Designing a minibinder against a Chitinophaga J domain protein

The target was a J domain-containing protein from an unclassified Chitinophaga, possibly just one domain of it. Its site was a mostly helical surface of aromatic, aliphatic and charged side chains.

Target sequence: MNFTNYYRTLGLPDFSPMEMAIQSFEYNYKALLEMDDTVALEALKLANNILGDPEIKPGYDLALQDHLNLIRSSLNYYAILNIPDFTEVQDEIYDGRFYEVMRFQPPEDHVEALAYVAVAYEVLSDLEKKEKYDAELRIRVGYH

Starting binder, 64 residues: SAEDFYEALMAAAASDDEEDEDETPSERRRRRRRRGAGRFIEEYLGNDPEAIRLFISIVSSLLA

Here is the predicted structure of the unmutated complex.
Amino acid sequence: MNFTNYYRTLGLPDFSPMEMAIQSFEYNYKALLEMDDTVALEALKLANNILGDPEIKPGYDLALQDHLNLIRSSLNYYAILNIPDFTEVQDEIYDGRFYEVMRFQPPEDHVEALAYVAVAYEVLSDLEKKEKYDAELRIRVGYH
Amino acid sequence: SAEDFYEALMAAAASDDEEDEDETPSERRRRRRRRGAGRFIEEYLGNDPEAIRLFISIVSSLLA
Repeated sequence: MNFTNYYRTLGLPDFSPMEMAIQSFEYNYKALLEMDDTVALEALKLANNILGDPEIKPGYDLALQDHLNLIRSSLNYYAILNIPDFTEVQDEIYDGRFYEVMRFQPPEDHVEALAYVAVAYEVLSDLEKKEKYDAELRIRVGYH
Repeated sequence: SAEDFYEALMAAAASDDEEDEDETPSERRRRRRRRGAGRFIEEYLGNDPEAIRLFISIVSSLLA
């Protein structure tokens, strides 16, 4: 993905209020100054330049929403778990998928990959959530 | 919320895998799946606040 999510840089939920973004920036910046990590400090400054600016943040949030809509329209929770669409999730499939993530993904991607697998599992293992997701997926793929 | 999702996983990870004779097979599978997910996530995130914050942030973007 080429889009930078500055809320992830600050460890915040997407679309957090500007006040939270400024507070998170100040907290993290102070902590990282003690470590003299120039790359991490520059990343925080970039995030604050966008999320802490009332003239820029609204436009950025619109762009982020468009990016998330694109990701969600292409995201398939069954594919994340490596099982056929519209099937019941079994425990051994889920465990196997976590193992594959740890074995075949570089460590810097592990937290993101674990989050994707965890959300896919939560949605597909809950009857109500799965029914809603499957209805949406059928529309997306033109299946009845 | 993403924070509620994370805390529910950690609570499930901490639970005992006790059989409840009142559970249906479907309910038992669901409980075990959730507990297993929670234990795996707990093992890899540990108590690292940066990893936990990143996990919660990503979950928030997926669920938003």

Nothing was measured at the bench; all structures and outcomes came from computational prediction.

The starting binder relied mainly on two helices. Helix 2 lay against target Phe98, Met102 and Leu114 and formed salt bridges with nearby acidic residues, while helix 3 covered target Val111, Ala115, Tyr116 and Val119. Each step applied substitutions to the best design so far.

When Ala37→Ile + Ile41→Leu was introduced into helix 2, predicted binding improved. Ala37 had made no steady contact, whereas the larger isoleucine reached target Phe98. Leu41 gave up that ring but stayed on target Leu114. The extra nonpolar surface at 37 may have helped, though the two effects could not be separated. Both substitutions were kept.

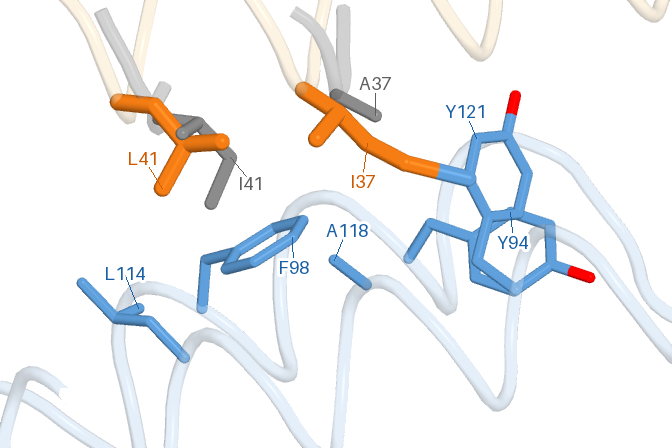
Ala37→Ile + Ile41→Leu near target Phe98 and Leu114, with old side chains in gray, new ones in orange and target residues in blue. In every panel, a dashed line is a polar contact in that particular model; the discussion ignores those that don't recur across predictions.

Phe40→Ser + Tyr44→Val, also in helix 2, gave a better predicted binder. Phe40 had spread across target Phe98, Tyr99, Met102 and Leu114; serine instead sat against Tyr94 and Phe98, hydrogen bonding to the tyrosine. Val44 touched target Phe98, Met102 and Leu114, where Tyr44 had reached only Met102. Removing two bulky rings perhaps let the helix seat better, although binder Ile37 left Phe98. This pair was carried forward.

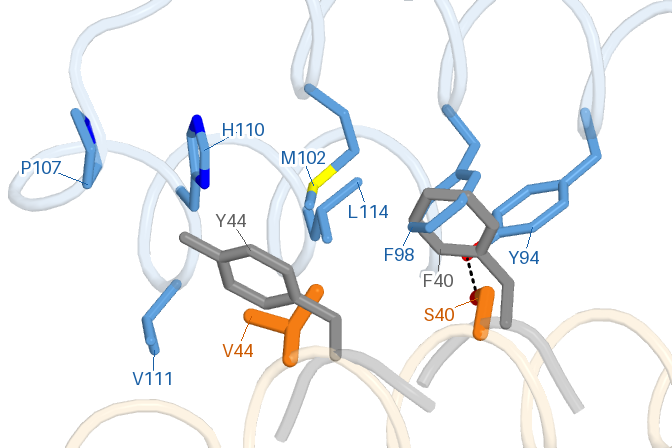
Phe40→Ser + Tyr44→Val beside target Tyr94, Phe98, Met102 and Leu114.

The Phe55→Ile + Ile58→His variant lost a great deal of predicted affinity. In helix 3, residue 55 shifted from target Ala115 and Ala118 to Val111 and Ala115. His58 retained only target Arg8, losing the isoleucine's contacts with Glu112 and Ala115. Alanines leave room for large nonpolar partners, and these replacements probably covered them less well. The pair was dropped.

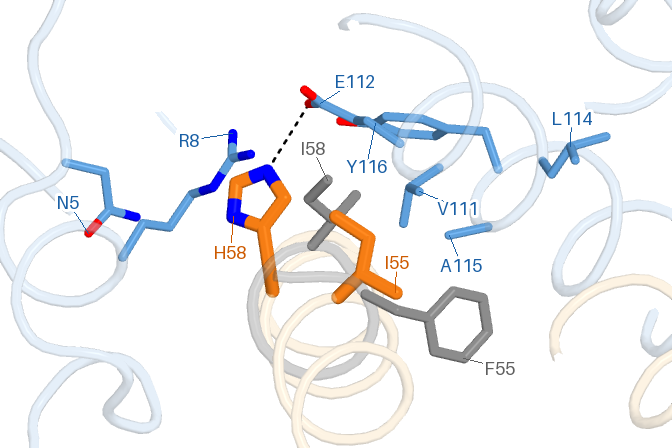
Phe55→Ile + Ile58→His with target Arg8, Val111, Glu112 and Ala115.

Carrying Ile37→Pro + Ser40→Phe, the binder formed a far weaker predicted interaction than the best design so far. Ile37 had rested on target Tyr94 and Tyr121, near the Ser40 hydrogen bond. The variant could not be placed reliably, so its contacts were unknown. Proline tends to break helices and phenylalanine lacks serine's hydroxyl, so either might have contributed.

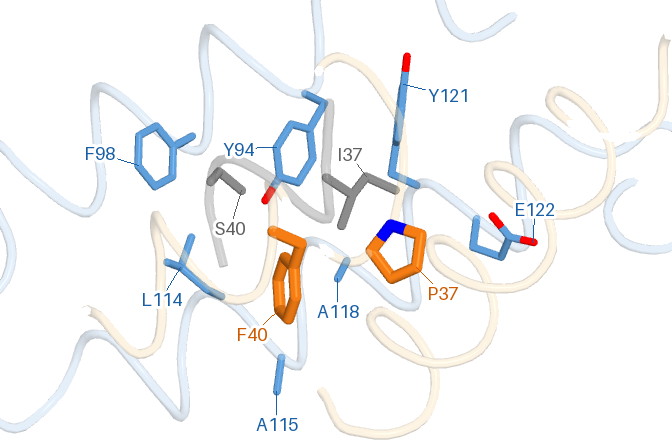
Ile37→Pro + Ser40→Phe laid onto the earlier pose, near target Tyr94, Phe98 and Tyr121.

The Ile37→Leu + Ser40→Val change hurt modelled binding badly. Leu37 lay on target Phe98 and Ala118 instead of the two tyrosines, and Val40 touched only Phe98. Neither position engaged target Tyr94 any longer, which may explain why such modest changes in size cost so much. Neither was kept.

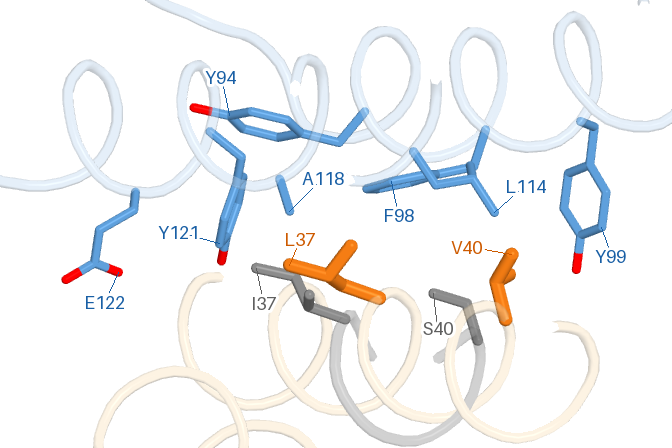
Ile37→Leu + Ser40→Val among target Tyr94, Phe98, Ala118 and Tyr121.

With Ser40→Leu + Ala51→Arg in place, predicted binding was weaker. Arg51, in helix 3, leaned on target Val111, which alanine had only grazed. Leu40 kept target Phe98 but lost Tyr94 and its hydrogen bond, and binder Ile37 also left Tyr94. Those losses plausibly outweighed the new contacts, and the pair was set aside.

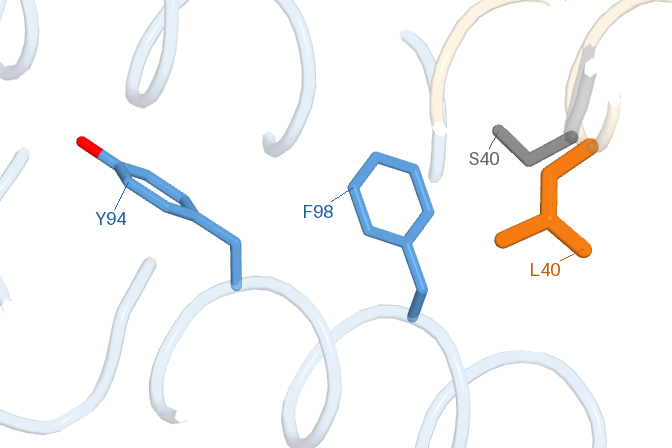
Ser40→Leu next to target Tyr94 and Phe98.

When Arg33→Tyr + Leu41→Phe was introduced into helix 2, computed binding weakened sharply. Arg33 had touched target Tyr121 and Ser125 and formed a salt bridge with Glu122. Tyrosine lost that bridge and hydrogen bonded to the backbone of target Asp91. Phe41 met target Tyr94, Leu114 and Ala118, where leucine had just brushed Leu114. The ring may have displaced its neighbors, since binder Ser40 lost its hydrogen bond and Phe55 left target Ala118.

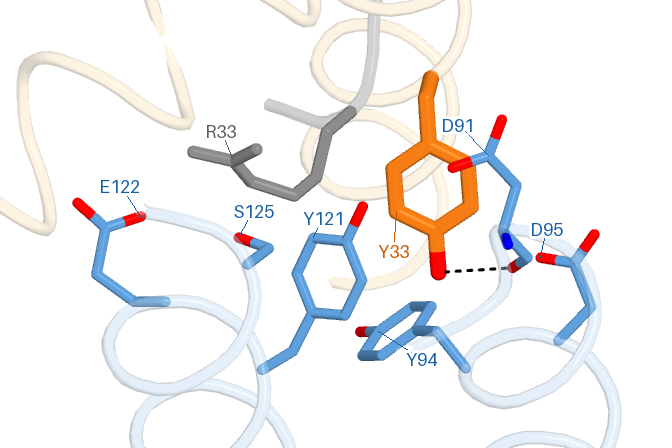
Arg33→Tyr with target Asp91, Tyr94, Tyr121 and Glu122.

Arg34→Tyr + Ser40→Leu made a poorer predicted binder. Tyr34 replaced a salt bridge to target Glu122 with a hydrogen bond and packing. Leu40 touched target Tyr94, Phe98 and Tyr99 but could not supply serine's hydrogen bond, while binder Arg33 and Ile37 both came off target Tyr121. This suggested an unfavorable shift of helix 2, and the variant was discarded.

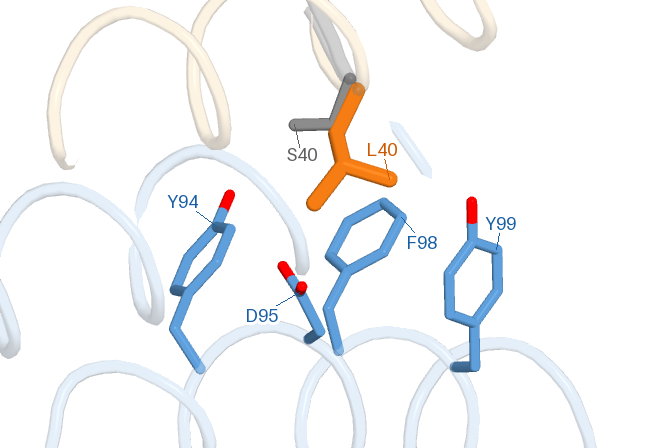
Ser40→Leu beside target Tyr94, Phe98 and Tyr99.

The Arg33→His + Ile37→Tyr variant suffered a large loss of predicted affinity, and no trustworthy placement emerged to explain it. Histidine, shorter and mostly uncharged, would be unlikely to keep the salt bridge to target Glu122. Tyrosine might also be too large for isoleucine's place against target Tyr94 and Tyr121.

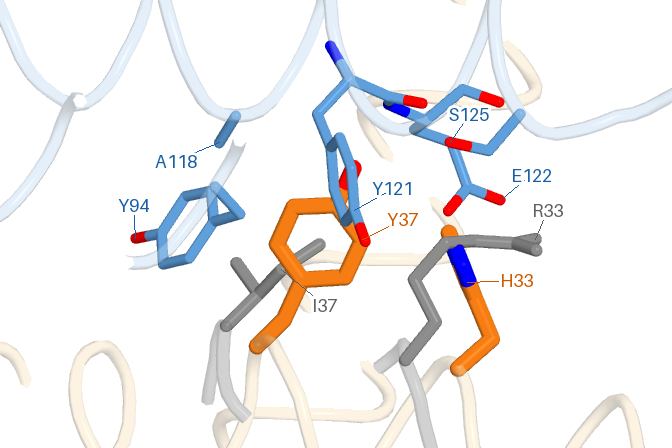
Arg33→His + Ile37→Tyr laid onto the earlier pose, near target Tyr94, Tyr121 and Glu122.

Carrying Gly36→Arg + Ser61→Glu, the binder roughly matched the best design so far in modelled binding. Gly36 had scarcely reached target Tyr94; arginine lay against it and formed a salt bridge with Asp95. In helix 3, Glu61 gained bonds to target Asn5, Arg8 and Arg72, but put a negative charge beside Asp14, serine's former hydrogen bond partner. Gains and repulsion may have cancelled, and the pair was not adopted.

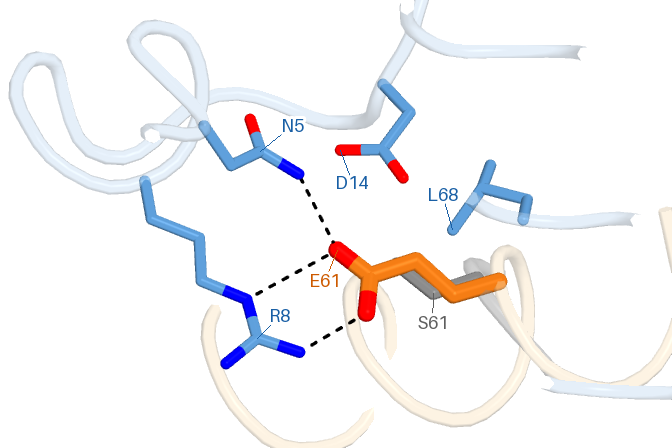
Ser61→Glu among target Asn5, Arg8, Asp14 and Leu68.

The Arg33→Asn + Ser61→Gly change hurt predicted binding. Asn33 hydrogen bonded to target Tyr121 but lost the Glu122 salt bridge, and Gly61 gave up the hydrogen bonds to target Asp14. Binder Ser40 also lost its bond to Tyr94. The loss of polar links on both helices was a likely cause.

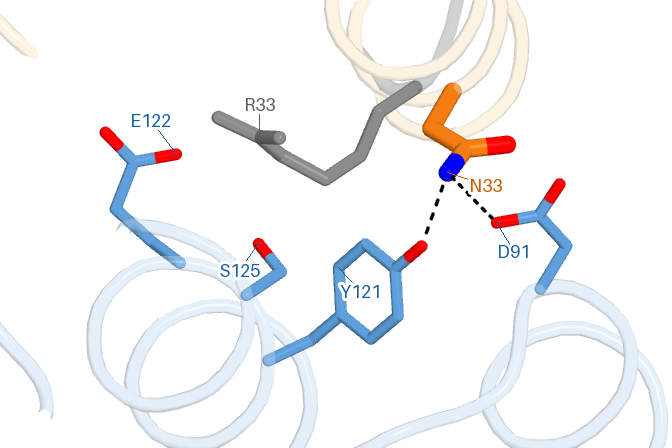
Arg33→Asn near target Tyr121, Glu122 and Ser125.

With Arg34→Tyr + Gly36→Arg in place, predicted binding was stronger. Arg34 had paired with target Glu122 but sat near the like charge of Lys129; neutral tyrosine held Glu122 through a hydrogen bond and packing. Arg36 added contacts with target Asp91 and Tyr94 and the salt bridge to Asp95. Each substitution had appeared before without a gain, perhaps masked by its partner, but neither was tested alone. Both were kept.

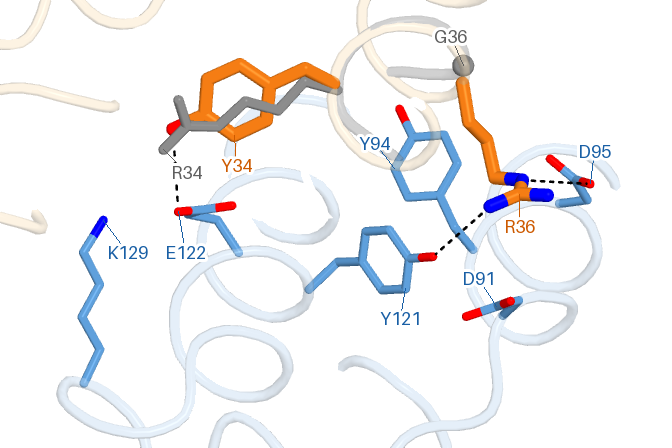
Arg34→Tyr + Gly36→Arg with target Asp91, Tyr94, Asp95, Glu122 and Lys129.

When Leu41→Ile + Glu43→Gln was introduced, computed binding was essentially unchanged. Residue 41 still touched target Leu114, and residue 43 still touched Phe98. Apparently neither the branching at 41 nor the charge at 43 mattered much here, and the design retained Leu41 and Glu43.

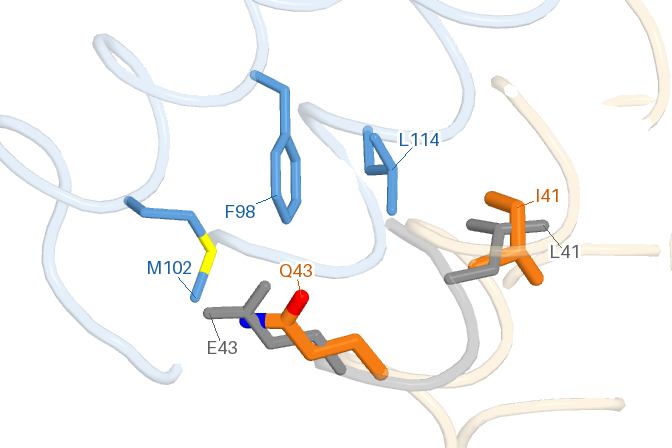
Leu41→Ile + Glu43→Gln beside target Phe98, Met102 and Leu114.

Ile37→Met + Phe55→Ile yielded a poorer predicted binder. Methionine kept target Tyr94 and Tyr121 and added Ala118, while Ile55 again traded Ala118 for Val111. Binder Val44 also lost target Phe98 and His110. This second setback involving Ile55 hinted that the ring suited the alanine patch better, though methionine could have shared the blame.

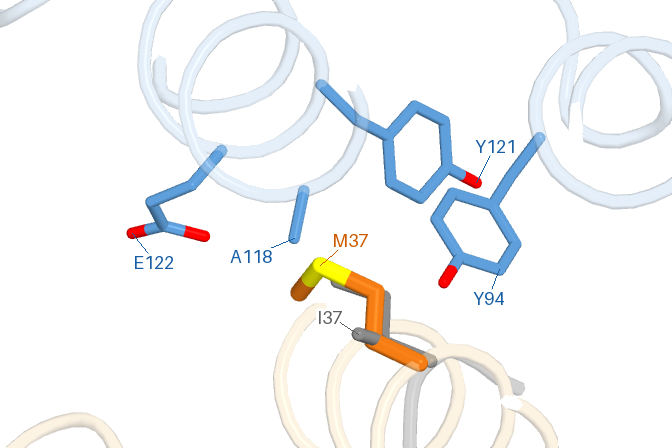
Ile37→Met among target Tyr94, Ala118 and Tyr121.

The Tyr34→Arg + Leu41→Phe variant lost much of its predicted affinity. Arg34 regained both its salt bridge to target Glu122 and its closeness to Lys129. Phe41 added target Ala118 to Leu114, but binder Arg36, Glu43 and Val44 lost target Asp91, Phe98 and His110, respectively. Charge repulsion and crowding beneath helix 2 were both plausible causes.

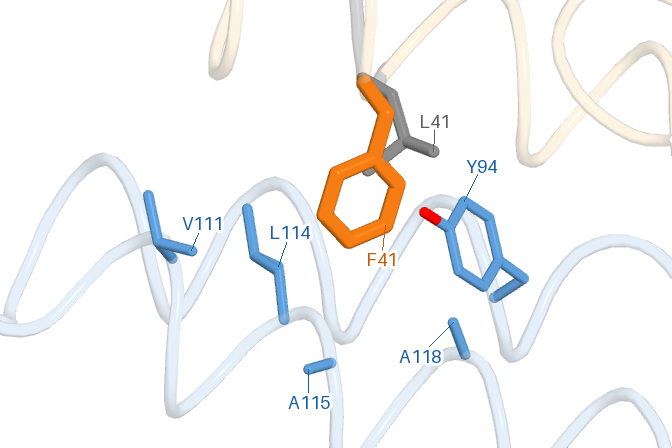
Leu41→Phe near target Tyr94, Leu114 and Ala118.

Carrying Tyr34→Lys + Ser40→Gly, the binder formed a weaker predicted interaction. Like arginine, lysine bridged to target Glu122 while lying close to Lys129. Gly40 made only glancing contact with target Tyr94 and Phe98 and lost serine's hydrogen bond, although the backbone of binder Ile37 picked one up with Tyr94. Glycine may also have loosened the helix.

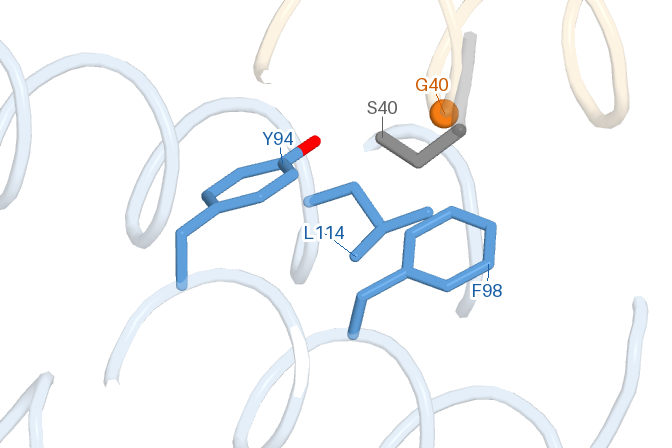
Ser40→Gly beside target Tyr94, Phe98 and Leu114.

The best design overall came from the twelfth step and carried Arg34→Tyr + Gly36→Arg + Ala37→Ile + Phe40→Ser + Ile41→Leu + Tyr44→Val, all in helix 2. It was predicted to bind far better than the start, with a confidently modelled interface.

Final binder: SAEDFYEALMAAAASDDEEDEDETPSERRRRRRYRRIGRSLEEVLGNDPEAIRLFISIVSSLLA

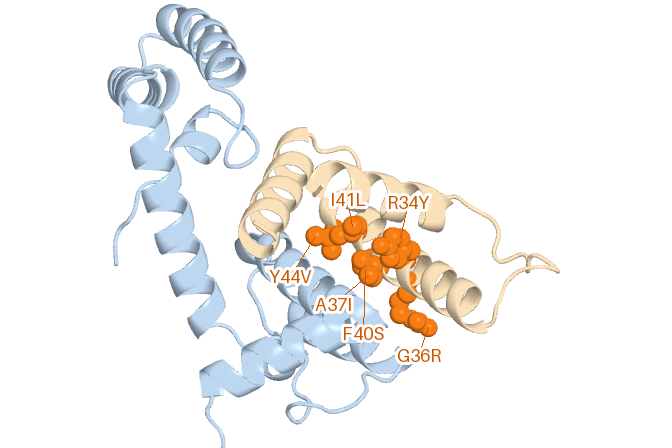
The final complex, with the target in pale blue, the binder in pale orange and side chains that differ from the start as orange spheres.

Because substitutions came in pairs, preferences at single positions remain inferences. On binder helix 2, the predictions favored arginines at 33 and 36 for target Glu122 and Asp95, and a neutral hydrogen bonding tyrosine at 34. They favored isoleucine at 37 against target Tyr94 and Tyr121, a small hydroxyl at 40 for Tyr94, leucine or isoleucine at 41 for Leu114, and a compact valine at 44 near Phe98 and Met102. On helix 3, they favored retaining nonpolar Phe55 and Ile58 over target Ala115 and its neighbors, with Ser61 bonding to target Arg8 and Asp14.

The predictions argued against replacing Arg33, Ile37, Ser40 or Phe55, putting phenylalanine at 41, or placing a positive charge at 34 near target Lys129. Above all, they favored side chains that fitted together, since a larger residue often gained contacts while its neighbors lost theirs.